Scientist: The target is a DUF1508 domain-containing protein from Ralstonia: MQRTRNVKRHLWTSRPWRKSVAGHSYLRADGYITRIEAGSAAWRFEVRAIGATEICRCGDGFRSVEAARLAAFDAITDLLLKQAGRPASL

The starting design is an 87-residue minibinder: MREELIRIVRDIKREALRLRRRQGRPVSAEELLRIVRSVARRRGSPLARLLLEVVRADRSKAENFLEDIMSGLSPEQIANDHYFPPQ

Computed backbone of the complex, before any changes:
Amino acid sequence: MQRTRNVKRHLWTSRPWRKSVAGHSYLRADGYITRIEAGSAAWRFEVRAIGATEICRCGDGFRSVEAARLAAFDAITDLLLKQAGRPASL
Amino acid sequence: MREELIRIVRDIKREALRLRRRQGRPVSAEELLRIVRSVARRRGSPLARLLLEVVRADRSKAENFLEDIMSGLSPEQIANDHYFPPQ
């Protein structure tokens, strides 16, 4: 049970990431679509719920595609925890 | 335009699913290419011609697009996942 998140985080970067027609790396998982793309100087990620047009989370300034993928994992994990931990009274 | 891309993907998906049903076997990347070419000719669209060029030039992208076309994903989701930059 210890390091389960670290194992899941590592495995996330090894998932079958695909290249889109536009050339960005993408993955559908956990109810979200994650897109990783190169900017002019750095990598960035965008996370959307599957079927949505609005970005739920994003980030930029990453030195590598792997760093952007790890950051996307952290963002999705936060989204899932908020869904599971949402207080009924608030 | 995004709406035009969705319509292009819808036509491609419809024709690919019809072909699979008719022939009783999976659609190949070559068959997808013919469908994309047919849609590009019919619509006369720069977006459809760009899609055709990418699918013809890059087998990995073509196979990813084909897999998504044959999936349960909507044309809108497929278009969003495979987004073309505007000119």

Where do they meet?

Colleague: Mostly on the target's strands and adjoining loops. Binder helices 3, 4 and 5 surround the target's loop residue Val21, while acidic binder side chains pair with target Arg18 and Arg28. All structures and binding outcomes here are computed predictions, not experimental findings.

Scientist: The first step is H82N. Binder His82, in helix 5, lies against target Ser20, Val21 and Tyr26, hydrogen-bonding to Tyr26 and the Val21 backbone. Does predicted binding rise?

Colleague: No, it falls, and the variant has no reliable placement. Asparagine can hydrogen-bond, but probably cannot reproduce the ring's fit. The starting design remains the incumbent, our best so far.

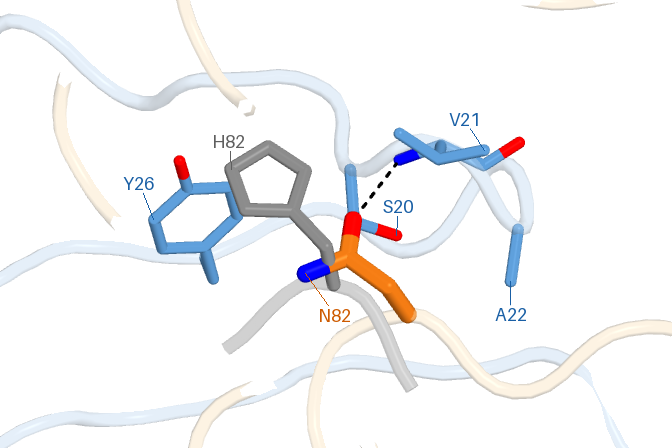
H82N beside target Ser20, Val21, Ala22 and Tyr26, with the old side chain gray, the new one orange and target residues blue. The close-ups each come from a single predicted structure, whose polar contacts are dashed; the discussion ignores those that don't recur across predictions.

Scientist: Binder Leu73, in a loop, grazes target Arg28. Can I order L73K without worrying about losing binding?

Colleague: No, binding is predicted to drop. The new contacts are uncertain, but a positive charge near that arginine may be unwelcome.

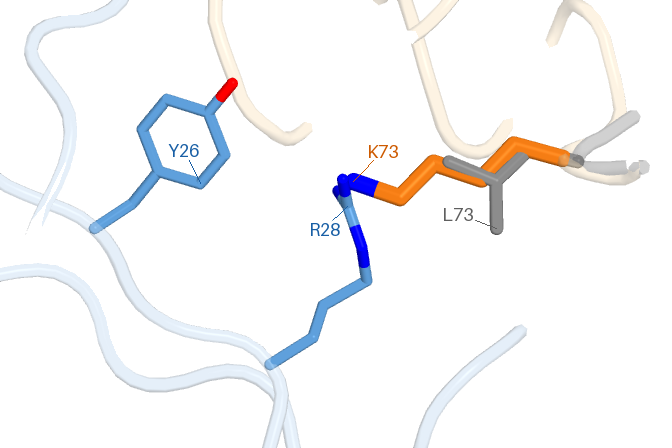
L73K laid onto the earlier design's pose, near target Tyr26 and Arg28.

Scientist: Next come Q77L and Y83W in binder helix 5. Gln77 rests on target Gly51, and Tyr83 brushes target Ala22, His24 and Arg35. Is this better, worse or the same as the incumbent?

Colleague: About the same in predicted binding, so neither is kept. Leu77 still meets target Gly51, and Trp83 leans on target Val21. Both could be tolerated, or their effects could cancel.

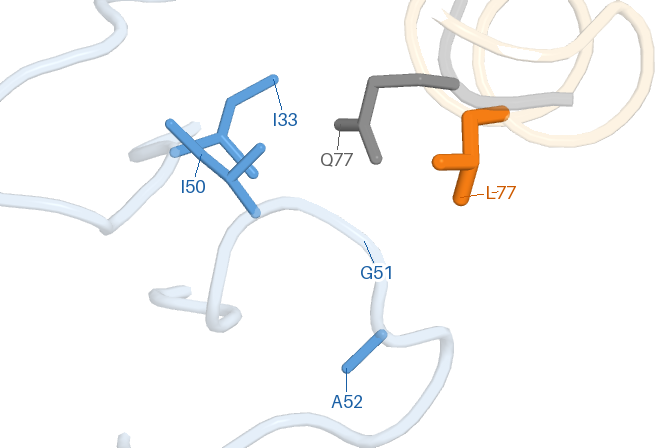
Q77L with target Ile33, Ile50, Gly51 and Ala52.

Scientist: H82Y puts a different ring where the binder's histidine meets target Ser20, Val21 and Tyr26. How does it stack up against the incumbent?

Colleague: Behind it, by prediction, with no dependable bound arrangement. Tyrosine is larger and places its polar atom differently, so aromatic character alone seems insufficient.

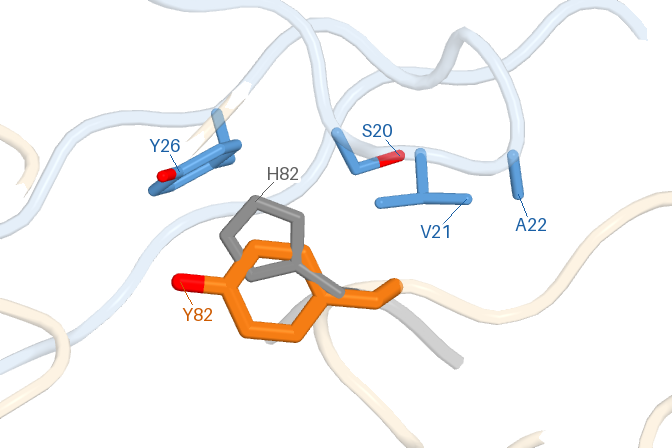
H82Y with target Ser20, Val21, Ala22 and Tyr26.

Scientist: Binder Val54 in helix 3 and Phe65 in helix 4 both press against target Val21. Does binding rise after V54S with F65P?

Colleague: No, it is predicted to fall, and the docking is unresolved. Both substitutions remove nonpolar surface around that valine, and proline may also disrupt the helix. Their effects cannot be separated.

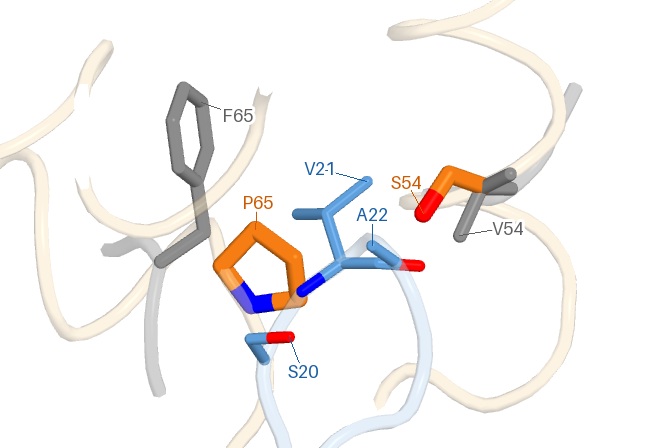
V54S and F65P laid onto the earlier design's pose, near target Ser20, Val21 and Ala22.

Scientist: Binder Asn64, in helix 4, contacts target Arg18 and hydrogen-bonds to the backbone of target Lys19. Can I order N64D without losing binding?

Colleague: No, expected binding drops, and no trustworthy pose emerges. An acid looks attractive near those basic residues, but aspartate lacks the amide hydrogens that the backbone bond may require.

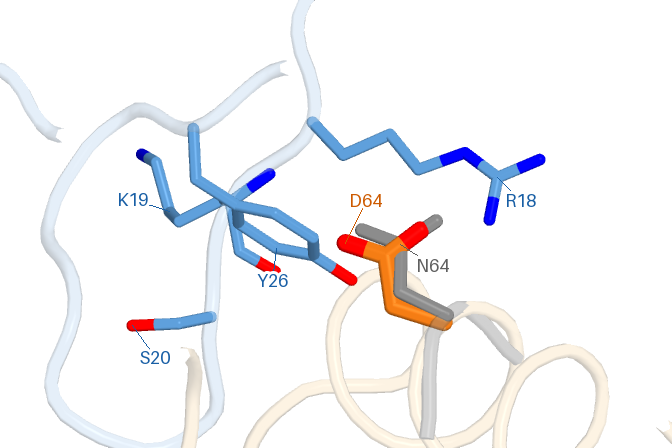
N64D laid onto the earlier design's pose, near target Arg18, Lys19, Ser20 and Tyr26.

Scientist: H82A removes the binder ring that touches target Ser20, Val21 and Tyr26. Is that better, worse or the same?

Colleague: Worse in the prediction, with the binder's position unclear. Alanine, asparagine and tyrosine all fall short, suggesting that histidine's shape and hydrogen bonding matter together.

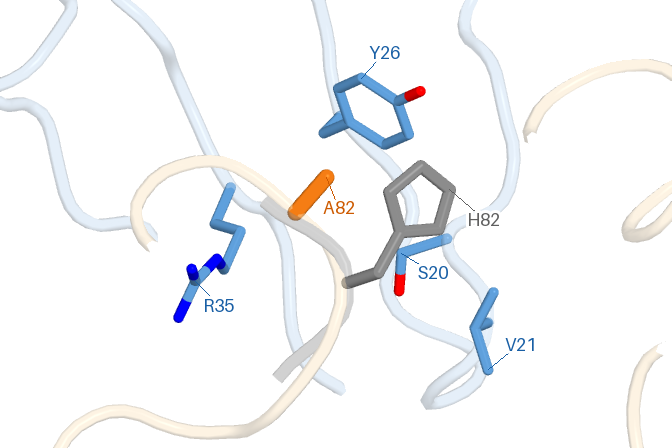
H82A with target Ser20, Val21, Tyr26 and Arg35.

Scientist: Q77V replaces the binder glutamine resting on target Gly51. How does it compare with the incumbent?

Colleague: It trails in predicted binding and offers no reliable contacts to explain why. Valine is a poorer helix former than glutamine or leucine, though that is only a possible cause.

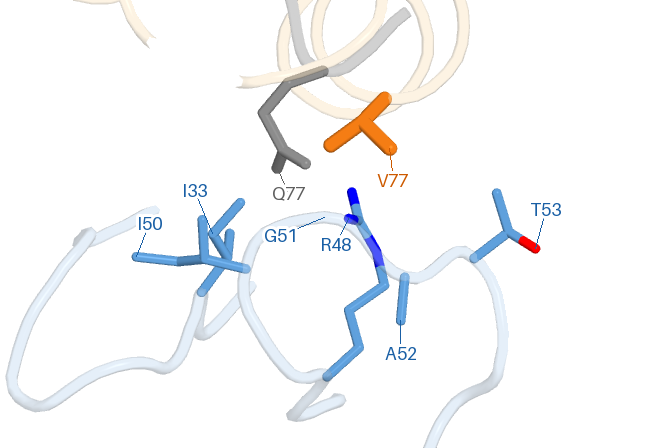
Q77V with target Ile33, Arg48, Ile50, Gly51, Ala52 and Thr53.

Scientist: Now take S60E with Q77T. Binder Ser60, in helix 4, has no consistent target contact, while Gln77 meets target Gly51. Does binding rise?

Colleague: Yes, predicted binding rises, and both substitutions enter the incumbent. Thr77 keeps the contact with target Gly51, and Glu60 just reaches target Lys19, perhaps adding charge attraction. Neither can take sole credit. Threonine is branched like valine, so helix preference looks an incomplete account of position 77.

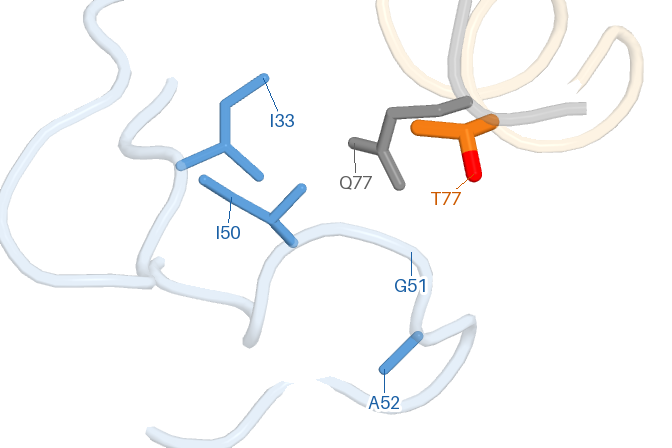
Q77T with target Ile33, Ile50, Gly51 and Ala52.

Scientist: Pro86, in the binder's tail, only skims target Arg35 and Glu37. Can I order P86L without sacrificing binding?

Colleague: Yes, binding is expected to improve, and this becomes the incumbent. Leu86 lies across target Arg35, Ile36, Glu37, Arg44, Phe45 and Glu46. Its backbone hydrogen-bonds to target Arg44, and the backbone of binder Gln87 to target Arg44 and Glu46. Leucine probably covers the nonpolar stems of those charged side chains, while removing proline frees the tail to settle.

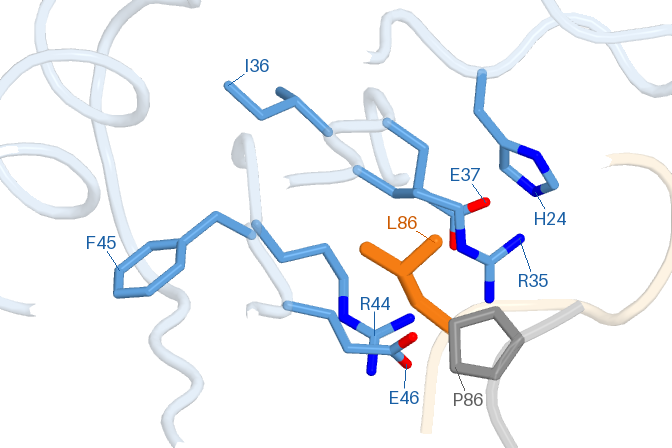
P86L with target His24, Arg35, Ile36, Glu37, Arg44, Phe45 and Glu46.

Scientist: Binder Lys61, in helix 4, runs along target Lys19, Ser20 and Val21, and binder Tyr83 now touches that valine too. Is K61Y with Y83F better, worse or the same?

Colleague: Far worse, as modelled, with no credible placement. A rigid ring may not fit where the flexible lysine lies, but this step alone cannot assign blame.

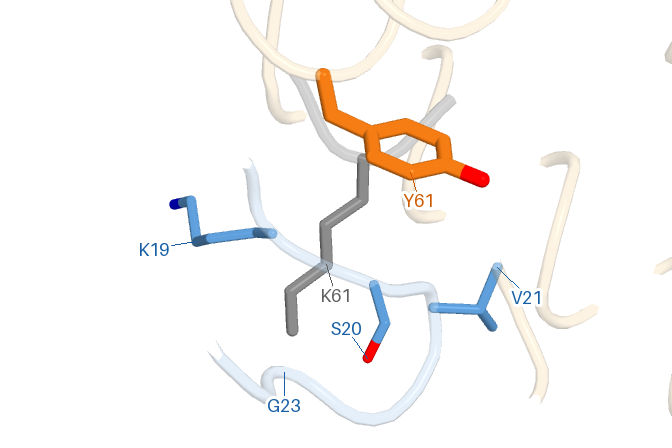
K61Y with target Lys19, Ser20, Val21 and Gly23.

Scientist: Pair K61Y with L73Y instead. Binder Lys61 contacts target Lys19 through Val21, and binder Leu73 grazes target Arg28 and Ile50. How does that stack up?

Colleague: Far behind the incumbent in predicted binding, again without a settled pose. Suspicion falls on the shared K61Y, although it has not appeared alone.

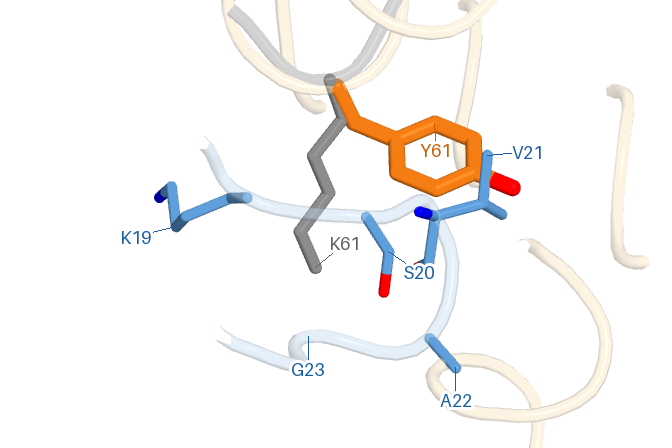
K61Y laid onto the earlier design's pose, near target Lys19 through Gly23.

Scientist: Binder Phe84, in the tail, hydrogen-bonds through its backbone to target Arg35. Does binding rise after F84A?

Colleague: No, computed binding falls sharply. Ala84 hardly reaches target Arg35. Binder His82 loses its packing against target Tyr26, and binder Leu86 slips off target Arg35 and Glu37, although binder Asn80 gains a backbone hydrogen bond to target Arg48. The side chain at 84 may help position its neighbours.

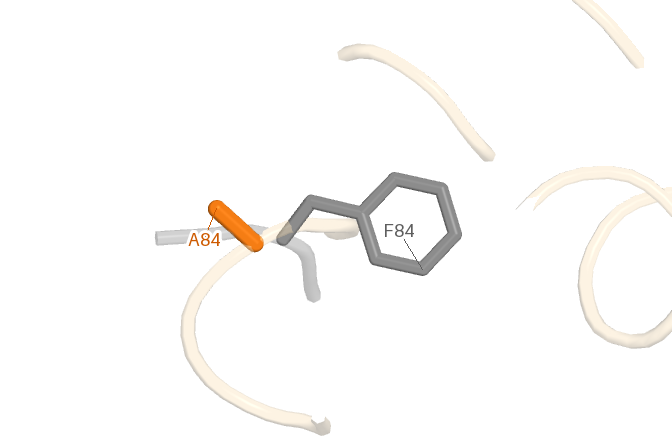
F84A, with no target residue close enough to be drawn.

Scientist: Binder Leu86 covers target Arg35 through Glu37 and Arg44 through Glu46. Can I order L86R without worrying about binding?

Colleague: No, the prediction is a drop. Arg86 makes no lasting target contact, and binder Phe84 and Gln87 lose their backbone hydrogen bonds to the target, though binder Glu67 gains packing against target Arg18. The patch's arginines may repel another, despite its glutamates.

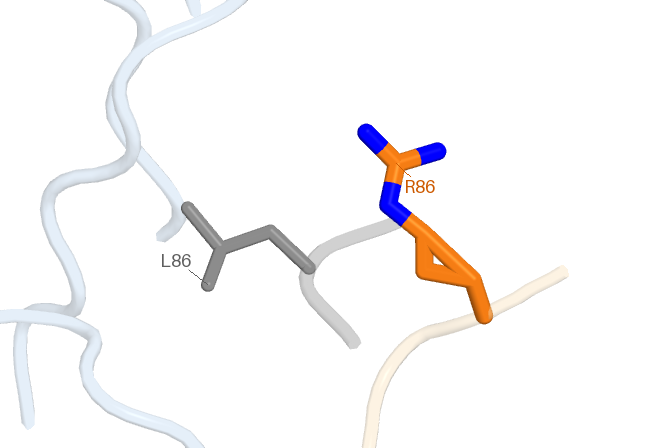
L86R, with the old binder laid onto the new pose and no target residue near enough to draw.

Scientist: Binder Tyr83 sits against target Val21. Is Y83F alone better, worse or the same as the incumbent?

Colleague: Better, by prediction, so it is carried forward. Phe83 touches the same valine, so its contacts don't explain the gain, though shedding a hydroxyl may suit this nonpolar spot. This also points to K61Y as the harmful half of their earlier pairing.

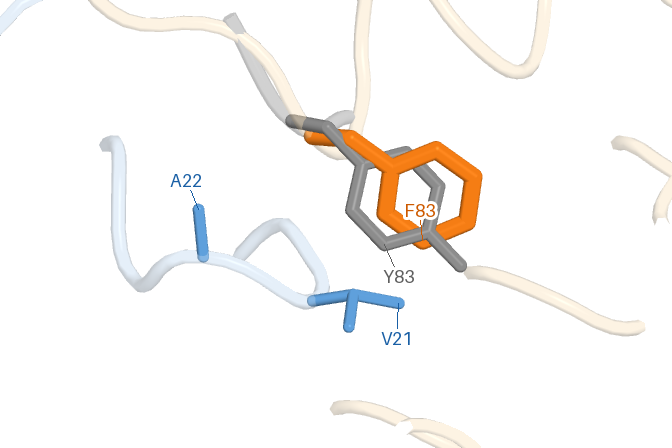
Y83F with target Val21 and Ala22.

Scientist: Binder Asp81, in helix 5, forms a salt bridge with target Arg28, touches target Ile33 and hydrogen-bonds through its backbone to target Arg35. How does D81F stack up?

Colleague: Far behind in modelled binding. Phe81 retains only the Ile33 contact. Binder Thr77 also leaves target Gly51, and binder Phe84 loses a backbone hydrogen bond to target His24. Trading the charge pair for bulk probably unsettles this whole stretch.

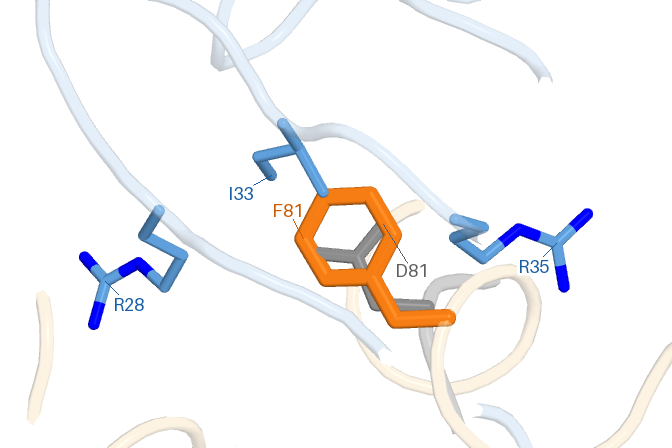
D81F with target Arg28, Ile33 and Arg35.

Scientist: H82Y returns on the current incumbent. Here binder His82 contacts target Ser20, Val21 and Tyr26, with hydrogen bonds to the backbones of target Val21 and Ala22. Does binding rise?

Colleague: No, it is predicted to fall steeply, and the pose is uncertain. The gains elsewhere apparently cannot make up for losing histidine's fit.

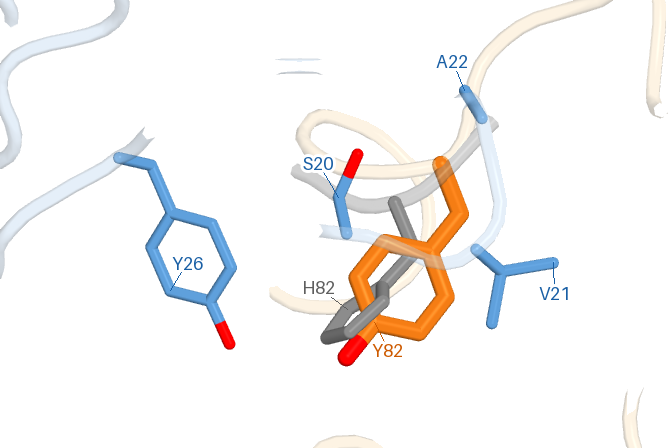
H82Y beside target Ser20, Val21, Ala22 and Tyr26.

Scientist: Binder Glu60 now lies against target Lys19 in a salt bridge, and binder Phe83 meets target Val21. Can I order E60T with F83Y without losing binding?

Colleague: No, a large drop is expected. Thr60 has no stable target contact, while Tyr83 still touches the valine. Restoring tyrosine undoes an earlier gain, and the missing salt bridge plausibly adds to the loss, though E60T is not isolated.

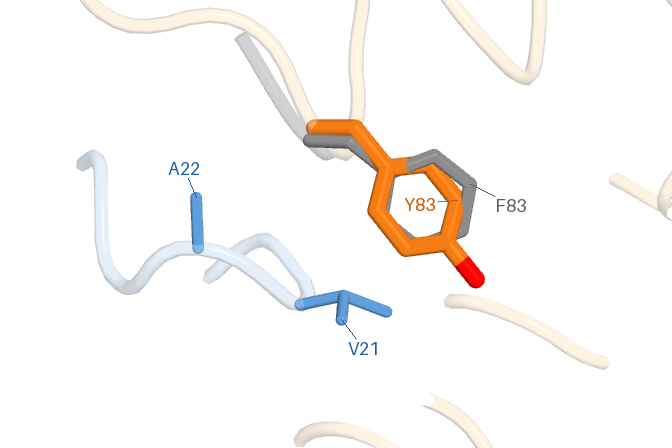
F83Y with target Val21 and Ala22.

Scientist: The backbone of binder Phe84 hydrogen-bonds to target His24 and Arg35. Is F84V better, worse or the same?

Colleague: About the same in predicted binding, so the incumbent stays. Val84 keeps the bond to Arg35 but not to His24. Given alanine's earlier result, this position seems to need some nonpolar bulk, though not necessarily a ring.

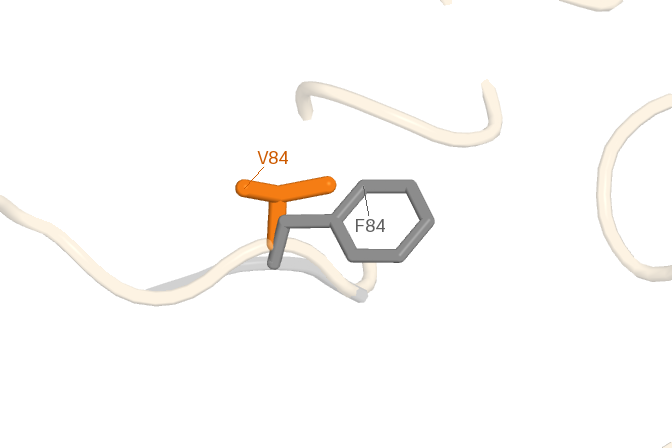
F84V, with no target residue close enough to be shown.

Scientist: Which design is best overall?

Colleague: The one carrying S60E, Q77T, Y83F and P86L. It is predicted to bind far better than the start, with a confidently modelled interface. Its sequence is: MREELIRIVRDIKREALRLRRRQGRPVSAEELLRIVRSVARRRGSPLARLLLEVVRADREKAENFLEDIMSGLSPETIANDHFFPLQ

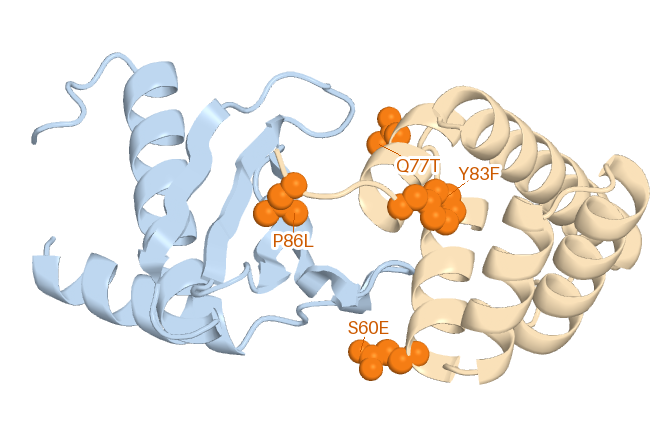
The whole final complex, with the target pale blue, the binder pale orange and side chains that differ from the start as orange spheres.

Scientist: What does this target want from a binder?

Colleague: The predictions favor a nonpolar enclosure for target Val21, built from binder Leu51, Val54, Phe65 and Phe83, with the flexible Lys61 alongside and His82 supplying both shape and hydrogen bonding. They favor acids facing the target's basic residues: binder Asp58 and Glu60 at Lys19, Glu67 at Arg18, and Asp68 and Asp81 at Arg28. Binder position 64 does better with a neutral amide than an acid. In the binder's tail, they favor leucine at 86 against the target's strands, supported by phenylalanine or valine at 84.

On the binder, they argue against replacing His82, stripping the enclosure around the valine, or putting a bulky ring at 61 or 81. They also disfavor positive charge at 73 or 86, valine at 77 and alanine at 84.